# Nanobody edits against a bacterial exonuclease domain

The target is an exonuclease domain-containing protein from bacteria, possibly one domain of a longer chain. The site poses a mixed chemical problem. Its strands carry three acids, Asp7, Glu9 and Glu23, close to greasy or aromatic residues such as Val5, Leu27 and Trp40. Beside them a helix offers Ile54, Ala55, Val56 and His57. A binder has to cover the oily surface without leaving the charges unanswered.

Both the structures and the binding effects described here come from computation; nothing was measured.

Target sequence: MRQIVLDTETTGLEADQGHRIIEIGCLELKDRRQTGHNFWHYLNPDREIDAGAIAVHGLTNEFLADKPRFSMLAKELWDYLAGA

The binder is a nanobody, numbered sequentially along the chain shown rather than by an antibody scheme. CDR1, CDR2 and CDR3 are its three binding loops.

Starting nanobody: QVQLQESGGGLVQAGGSLRLSCAASGSIFGIRGMGWYRQAPGKQRELVAAILSDGSTYYANSVKGRFTISRDNAANTVYLQMNSLKPEDTAVYYCNVLVRKGPISKSAYWGQGTQVTVSS

Folding the sequences together gives this model.
């Protein structure tokens, strides 16, 4: 059985503040064992990251400035998840 | 496990300088960033400066132009050069290390803190 464990980092933690995903990590498991076929990408949120969020994840606007926006990665993510 | 050893705090006159050091040891593979936080009495802990594994940096607005973060990758040591110190910089300074060994595996480690006191 294929399972995907997914975790994200965002521009902030408060609900309903328009926060965006800045990092996506996916770990693939097959029969409860890691396959090593992972999905791990950074994203440019095109907005300021809250200082409280930087404290948690260590990602800055300067670091993310040259990363793709979510729309540019969405198909790769969908294809990765669909292989489940 | 990551162990952090901080040094370089102390008492200094306003306008003076201090250099903080934090050496990381133990299971140090996967360090994504190192940084400094500070907490003054009665205030929340705040991020002061951070340096990521690619060398990019962040500074709080209150310290920009006065503080410089740097890293010795061979020694896994981060430094905070603090110039033009002000009484409002008085706080306990904490080293922080963020480790991410995979897409899900992440941890944060904190030092014990070192006191910085800036007299007027």
């Amino acid at each position: 059985m294929r399972q995907i464990v997914l975790d994200t980092e965002t521009t902030g933690l408060e609900a309903d503040q328009g926060h965006r995903i800045i990092e996506i990590g996916c770990l693939e498991l097959k029969d409860r064992r890691q396959t090593g076929h992972n999905f791990w990408h950074y994203l440019n949120p095109d907005r300021e990251i809250d200082a409280g969020a930087i404290a948690v994840h260590g990602l800055t606007n300067e670091f993310l400035a040259d990363k793709p926006r979510f729309s540019m990665l969405a198909k790769e993510l969908w294809d990765y998840l669909a292989g489940a | 496990q990551v162990q952090l050893q901080e040094s370089g705090g102390g008492l200094v006159q306003a306008g003076g300088s201090l250099r903080l050091s934090c050496a990381a040891s133990g299971s140090i593979f996967g360090i994504r960033g190192m940084g400094w936080y500070r907490q003054a009495p009665g205030k929340q802990r705040e991020l002061v400066a951070a340096i990521l594994s690619d060398g990019s940096t962040y500074y709080a607005n209150s310290v920009k132009g006065r503080f410089t973060i740097s890293r010795d990758n061979a020694a896994n040591t981060v430094y905070l050069q603090m110039n033009s110190l002000k009484p409002e910089d008085t706080a306990v300074y904490y080293c922080n290390v963020l480790v991410r060994k995979g897409p899900i595996s992440k941890s944060a480690y904190w030092g014990q803190g070192t006191q910085v006191t800036v007299s007027s």

This starting design is the first baseline. The model does not settle on a trustworthy placement for it, so its contacts cannot be read. Each trial edits the current baseline, and an edit is carried forward only if the baseline changes.

## Trial 1: R32T and Y58I

R32T swaps a charged CDR1 arginine for a small polar threonine, and Y58I replaces a CDR2 tyrosine with isoleucine. Together they are predicted to impair binding, so the baseline stays. Neither the old side chains nor the new ones have a reliable placement, and the contacts cannot explain the drop.

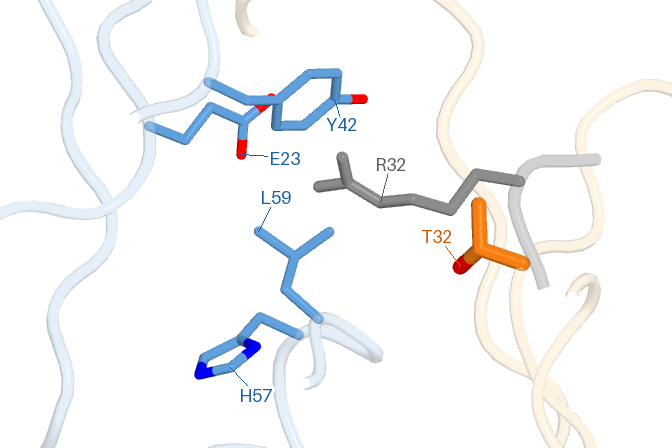
R32T in close-up, with the old side chain gray, the new one orange, and target residues Glu23, Tyr42, His57 and Leu59 blue. Each close-up shows one of several predicted models, with close polar atoms joined by dashes; the text counts only contacts that most of the models share.

## Trial 2: R32E and D54R

Here CDR1 Arg32 becomes glutamate, reversing its charge, while CDR2 Asp54 becomes arginine, reversing the charge the other way. The pair underperforms the baseline in silico and is dropped. With no dependable pose on either side of the comparison, the loss cannot be assigned to one edit or traced to a contact.

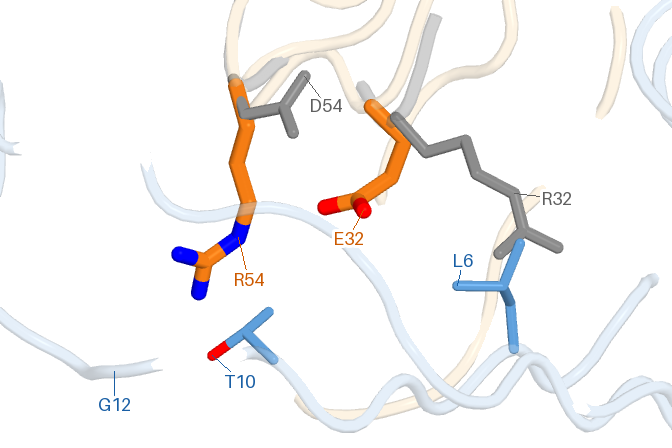
R32E and D54R, with the old binder laid onto the new pose, near target residues Leu6, Thr10 and Gly12.

## Trial 3: Y58I

This trial makes the CDR2 edit from trial 1 by itself, exchanging an aromatic ring with a hydroxyl for a smaller, purely greasy side chain. It is expected to leave affinity about where it was, and the baseline does not move. The placement remains uncertain. Since Y58I costs little alone, the predicted loss in trial 1 probably came with R32T.

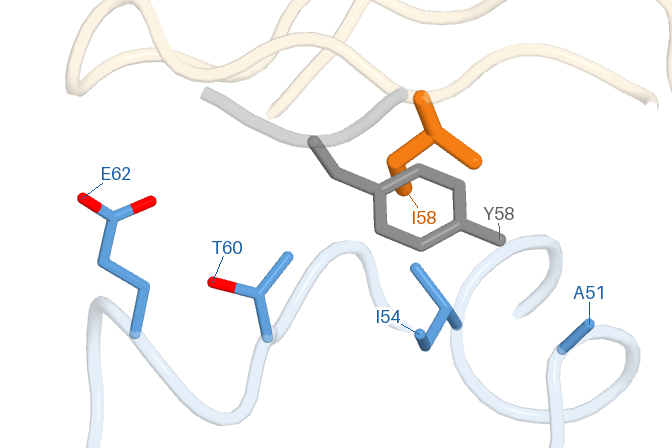
Y58I in close-up, with target residues Ala51, Ile54, Thr60 and Glu62.

## Trial 4: Y58I and K101R

Y58I returns, now joined by K101R, which trades one positive side chain for another in CDR3. The pair outperforms the baseline in silico and becomes the new baseline. Ile58 now rests against the target's Ile54, a greasy match, while Arg101 only grazes Trp40. Y58I alone made little difference, so the predicted gain depends on K101R being present, though such a slight contact does not show why.

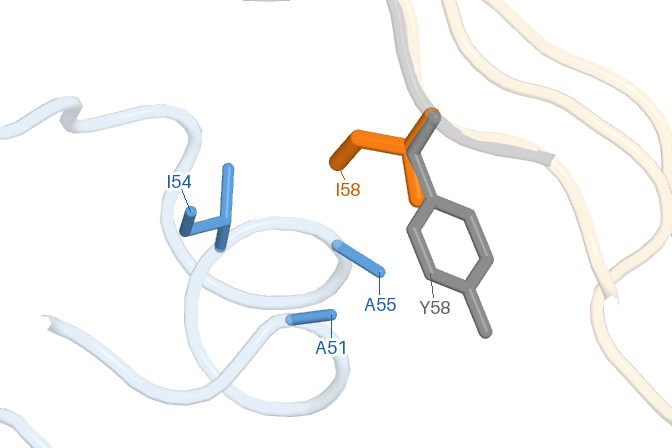
Y58I, with the old binder laid onto the new pose, beside target residues Ala51, Ile54 and Ala55.

## Trial 5: G102L

Gly102 sits in CDR3, where it lies just within reach of the target's Trp40. Replacing it with leucine is predicted to impair binding severely, and the baseline is kept. The model no longer finds a reliable placement for this residue. A likely reason is bulk: leucine adds a side chain where glycine has none.

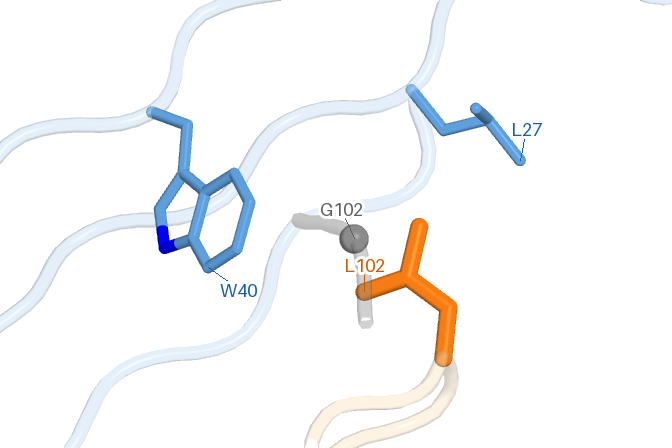
G102L, with the variant laid onto the earlier design's pose, near target residues Leu27 and Trp40.

## Trial 6: G33V and I104V

G33V gives a bare CDR1 position a small greasy side chain, and I104V trims a CDR3 isoleucine by one carbon. The two together are expected to enhance affinity, and both join the baseline. Gly33 had no steady contact, whereas Val33 packs against the target's Ala55. Val104 keeps its predecessor's contacts with Val5, Asp7 and Leu27 but gives up Leu6. Ile58 also gains Ala55. The added greasy contact on the helix may help, but the trial does not separate the edits.

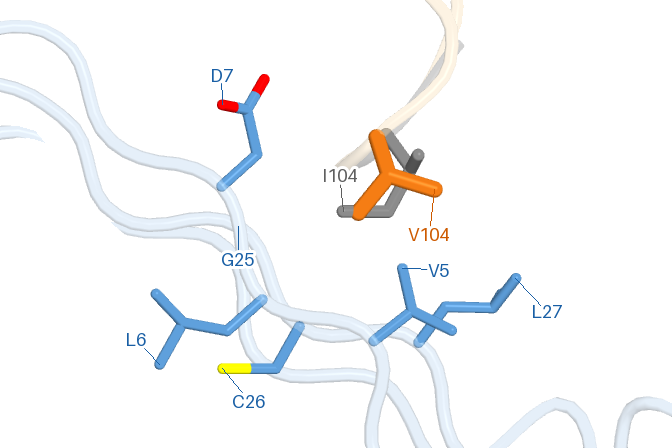
I104V in close-up, with target residues Val5, Leu6, Asp7, Gly25, Cys26 and Leu27.

## Trial 7: V104Y and K106N

Both edits fall in CDR3: Val104 becomes a large aromatic tyrosine, and Lys106 becomes an uncharged asparagine. In silico the variant falls far below the baseline, which is retained. Before the change, Val104 packs on Val5, Asp7 and Leu27, and Lys106 forms salt bridges with Asp7 and Glu9. Afterwards neither position is placed with confidence. Asparagine cannot replace those salt bridges, which may be part of the cost, but the share of each edit is unknown.

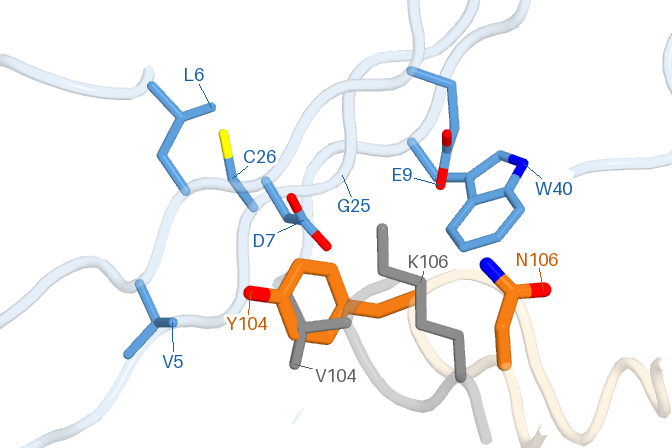
V104Y and K106N, with target residues Val5, Leu6, Asp7, Glu9, Gly25, Cys26 and Trp40.

## Trial 8: V33T and P103I

V33T makes the CDR1 valine more polar, and P103I exchanges a CDR3 proline for isoleucine. The combination is predicted to weaken binding greatly and is discarded. In the baseline, Val33 touches Ala55, while Pro103 covers a broad patch of Gly25, Cys26, Leu27, Asn38 and Trp40. The variant has no dependable pose, so the contacts do not say which substitution does the damage.

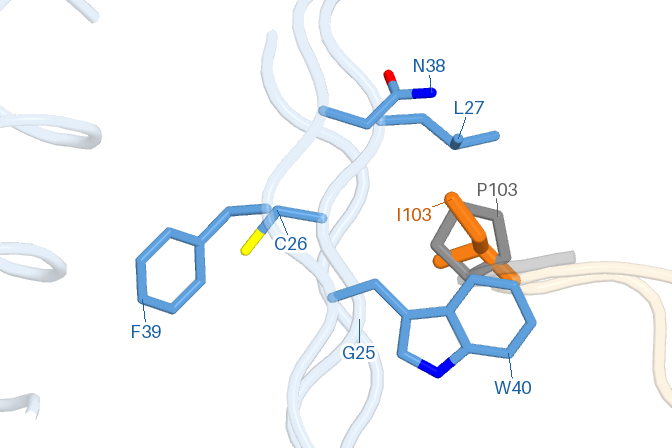
P103I in close-up, with target residues Gly25, Cys26, Leu27, Asn38, Phe39 and Trp40.

## Trial 9: S56A

In CDR2, Ser56 loses its hydroxyl and becomes alanine. The edit is expected to make almost no difference to affinity, and the baseline stands. Serine made only a marginal contact with the target's Thr60, and alanine makes no steady one. There was probably little here to lose.

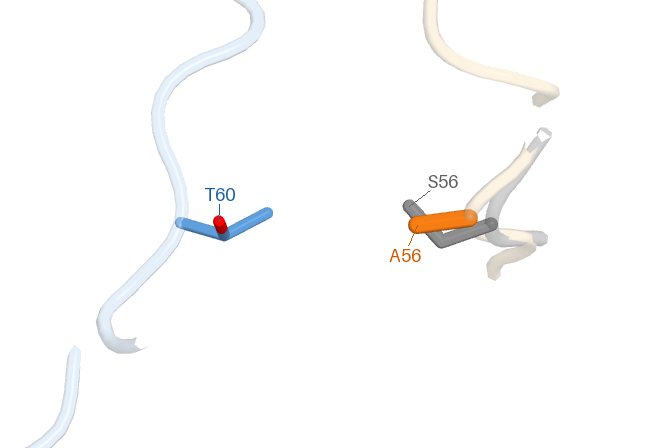
S56A in close-up, with target residue Thr60.

## Trial 10: G102W and V104N

This trial puts the largest natural side chain at CDR3 position 102 and turns the greasy Val104 into polar asparagine. Predicted binding drops sharply, and neither edit is kept. The slight touch of Gly102 on Trp40 and the packing of Val104 on Val5, Asp7 and Leu27 both disappear from the readable interface. Tryptophan's bulk is a plausible problem, as leucine also fared badly at 102, but the effect of V104N cannot be separated from it.

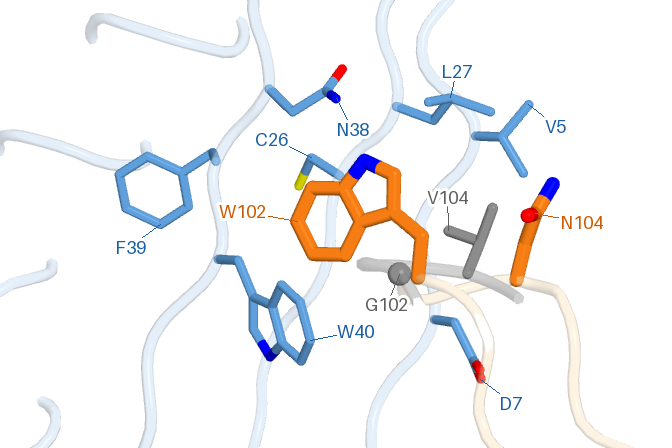
G102W and V104N, with target residues Val5, Asp7, Cys26, Leu27, Asn38, Phe39 and Trp40.

## Trial 11: V104E and K106R

Val104 becomes a negatively charged glutamate, and Lys106 becomes arginine, keeping its positive charge. The pair is expected to reduce affinity, so the baseline remains. Glu104 keeps Leu27 but loses Val5 and Asp7. Arg106 holds its salt bridge with Glu9 and adds a hydrogen bond to the backbone of Val56, yet gives up Asp7. Arg100 also gains packing on Glu23. A negative charge close to the target's acids is a likely drawback, though the two edits are not tested apart.

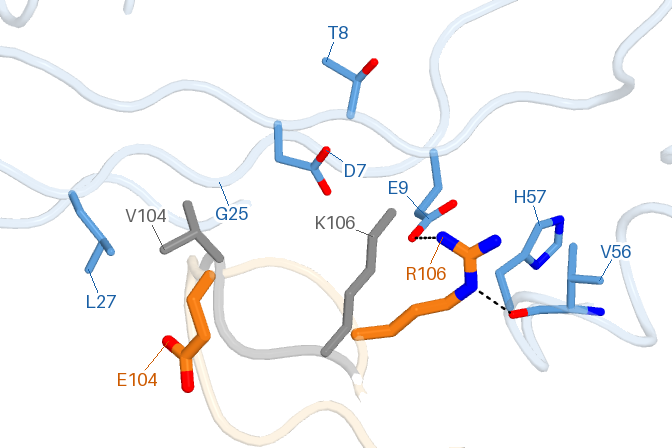
V104E and K106R, with target residues Asp7, Thr8, Glu9, Gly25, Leu27, Val56 and His57.

## Trial 12: G102Q

Glycine 102 is now replaced by glutamine, a polar side chain of moderate length. The edit underperforms in silico and is not carried forward. Gln102 still only brushes Trp40, so the visible differences lie elsewhere: Val104 gains Cys26, Pro103 loses it, and Lys106 loses its salt bridge with Asp7. An added side chain at 102 may disturb its neighbors in the loop.

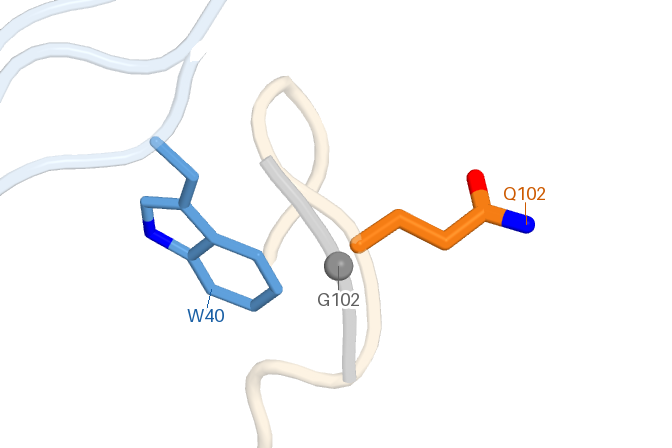
G102Q in close-up, with target residue Trp40.

## Trial 13: R32Y

CDR1 Arg32 gives way to tyrosine, which is aromatic and uncharged. Binding is predicted to suffer, and arginine stays in the baseline. Arg32 forms a salt bridge with Glu23 and hydrogen bonds to Tyr42 and the backbone of His57. Tyr32 instead hydrogen-bonds to the backbone of Val56 and packs on His57. Lys106 picks up a salt bridge with Glu23, but Leu98 loses His57 and Arg100 loses Glu9. Losing the positive charge at position 32 probably matters.

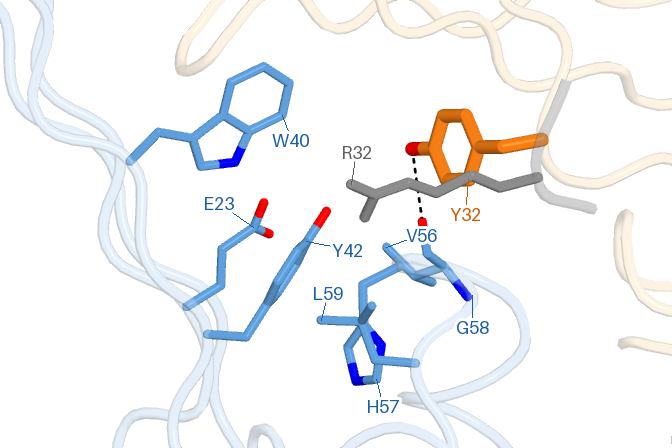
R32Y in close-up, with target residues Glu23, Trp40, Tyr42, Val56, His57, Gly58 and Leu59.

## Trial 14: L98N

Leu98, at the start of CDR3, becomes asparagine, so a greasy side chain gives way to a polar one. This edit is predicted to improve binding by a large margin and enters the baseline. Leucine packs on Val56 and His57. Asparagine keeps Val56, loses His57 and gains hydrogen bonds to the backbone of Ala55 and Val56. Ala50 also comes to rest on Ala55. The polar amide likely helps because it can form hydrogen bonds that leucine cannot.

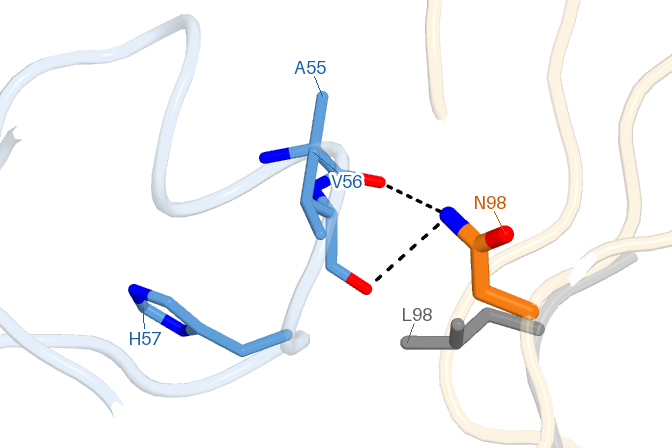
L98N in close-up, with target residues Ala55, Val56 and His57.

## Trial 15: S56A and S107Y

S56A reappears in CDR2, accompanied by S107Y, which puts a large aromatic residue late in CDR3. Predicted affinity is essentially level with the baseline, which does not change. Position 56 again gives up only its faint contact with Thr60, and position 107 has no steady target contact with either residue.

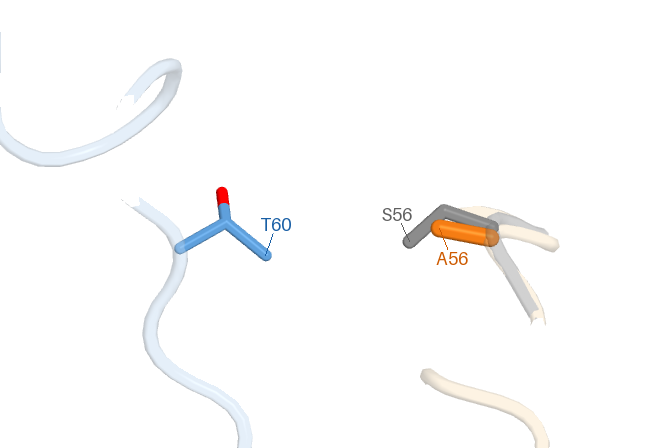
S56A in close-up, with target residue Thr60.

## Trial 16: R100L

In the middle of CDR3, the long, positively charged Arg100 becomes the greasy leucine. The edit is expected to reduce affinity severely, and it is rejected. Arg100 forms salt bridges with Asp7, Glu9 and Glu23 and packs on Trp40; Leu100 keeps only the packing. Arg32 also loses its hydrogen bond to Tyr42, and Asn98 the one to the backbone of Ala55. The likeliest reason is that leucine has no charge to offer three acids.

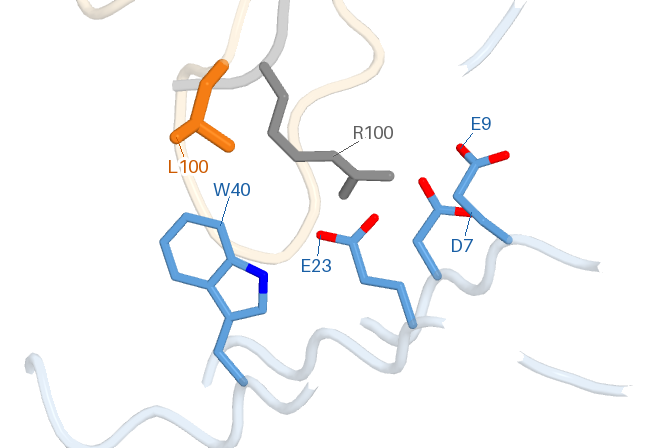
R100L in close-up, with target residues Asp7, Glu9, Glu23 and Trp40.

## Trial 17: S107Y and A108S

Two neighbors late in CDR3 change together: Ser107 to tyrosine and Ala108 to serine. The result is a near tie with the baseline in silico, and neither edit is adopted. Neither position has a steady target contact before or after, which fits the small effect.

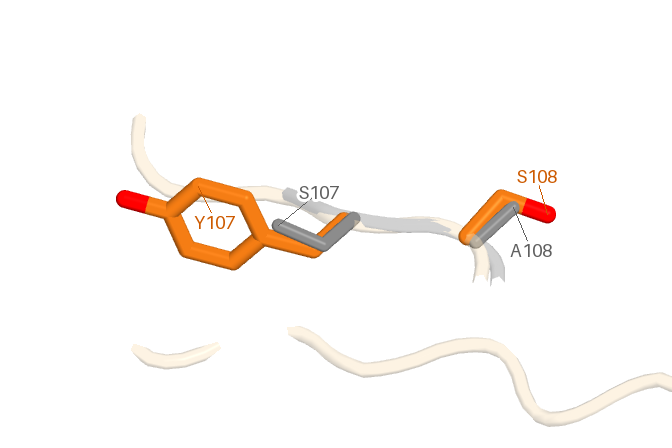
S107Y and A108S in close-up, with no target residue near enough to be drawn.

## Trial 18: S107Y

Tyrosine at position 107 is tried alone. It is predicted to leave binding about the same, and serine stays. Even this large aromatic side chain finds no steady partner on the target, so the position probably lies outside the working interface.

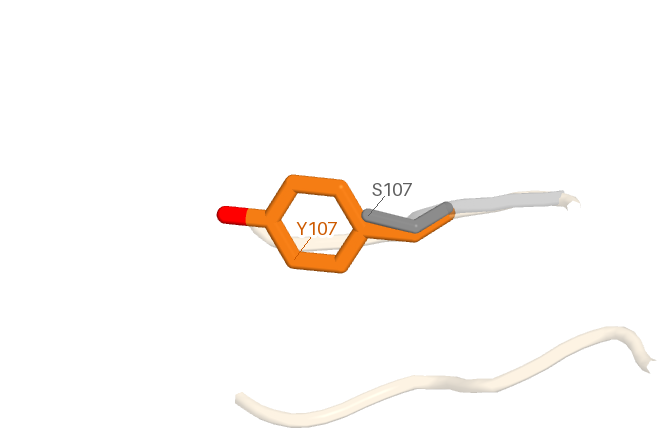
S107Y in close-up, with no target residue near enough to be drawn.

## Trial 19: V99I and A108S

V99I lengthens a greasy CDR3 side chain by one carbon, and A108S adds a hydroxyl nearby. Together they are expected to change affinity very little, and the baseline is kept. Neither site has a steady target contact with the old or new residue. Ile58 loses its packing on Ala55, with no clear effect on the prediction.

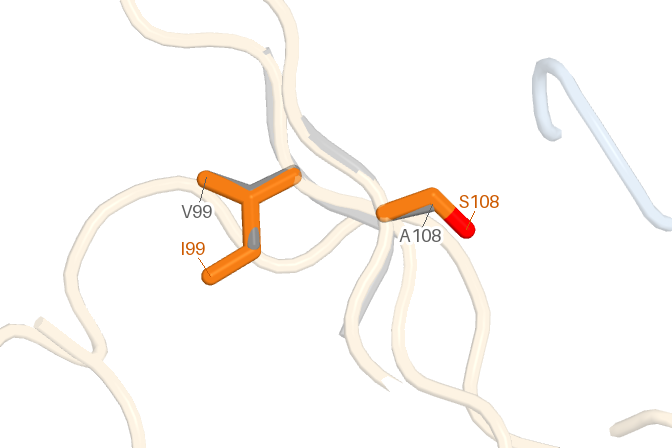
V99I and A108S in close-up, with no target residue near enough to be drawn.

## The best design

The overall best is the baseline set in trial 14. It carries G33V, Y58I, L98N, K101R and I104V, is predicted to bind far better than the start, and has a confidently modelled interface.

Final nanobody: QVQLQESGGGLVQAGGSLRLSCAASGSIFGIRVMGWYRQAPGKQRELVAAILSDGSTIYANSVKGRFTISRDNAANTVYLQMNSLKPEDTAVYYCNVNVRRGPVSKSAYWGQGTQVTVSS

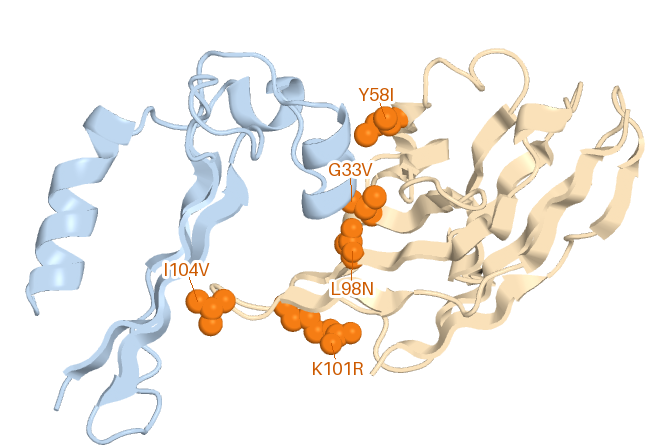
The whole final complex, with the target pale blue, the binder pale orange, and side chains that differ from the start shown as orange spheres.

## What this target wants from a binder

The predictions favor positive charge facing the target's acids. Arg100 engages Asp7, Glu9 and Glu23, and its replacement by leucine is the clearest single loss of that charge. Arg32 adds a contact with Glu23; threonine, glutamate and tyrosine all do worse there, although the first two were tried alongside other edits. Lys106 bridges Asp7 and Glu9. Changing it coincides with predicted losses, but always together with a change at 104.

Against the helix, small greasy side chains are favored: Val33, Ala50 and Ile58 meet Ile54 and Ala55. At position 98, a side chain that can hydrogen-bond to the helix backbone is better than leucine, a result isolated by its own trial.

On the strands, Val104 and Pro103 cover Val5, Leu27, Cys26 and Trp40. Tyrosine, asparagine and glutamate at 104, and isoleucine at 103, all appear in weaker predictions, but never alone, so the preference there is provisional. Position 102 is best left as glycine: leucine and glutamine each do worse by themselves.

Edits at 56 and 107 change little, as do the paired edits at 99 and 108, so these positions offer little leverage. The main things to avoid are removing positive charge near the acids and adding bulk at 102.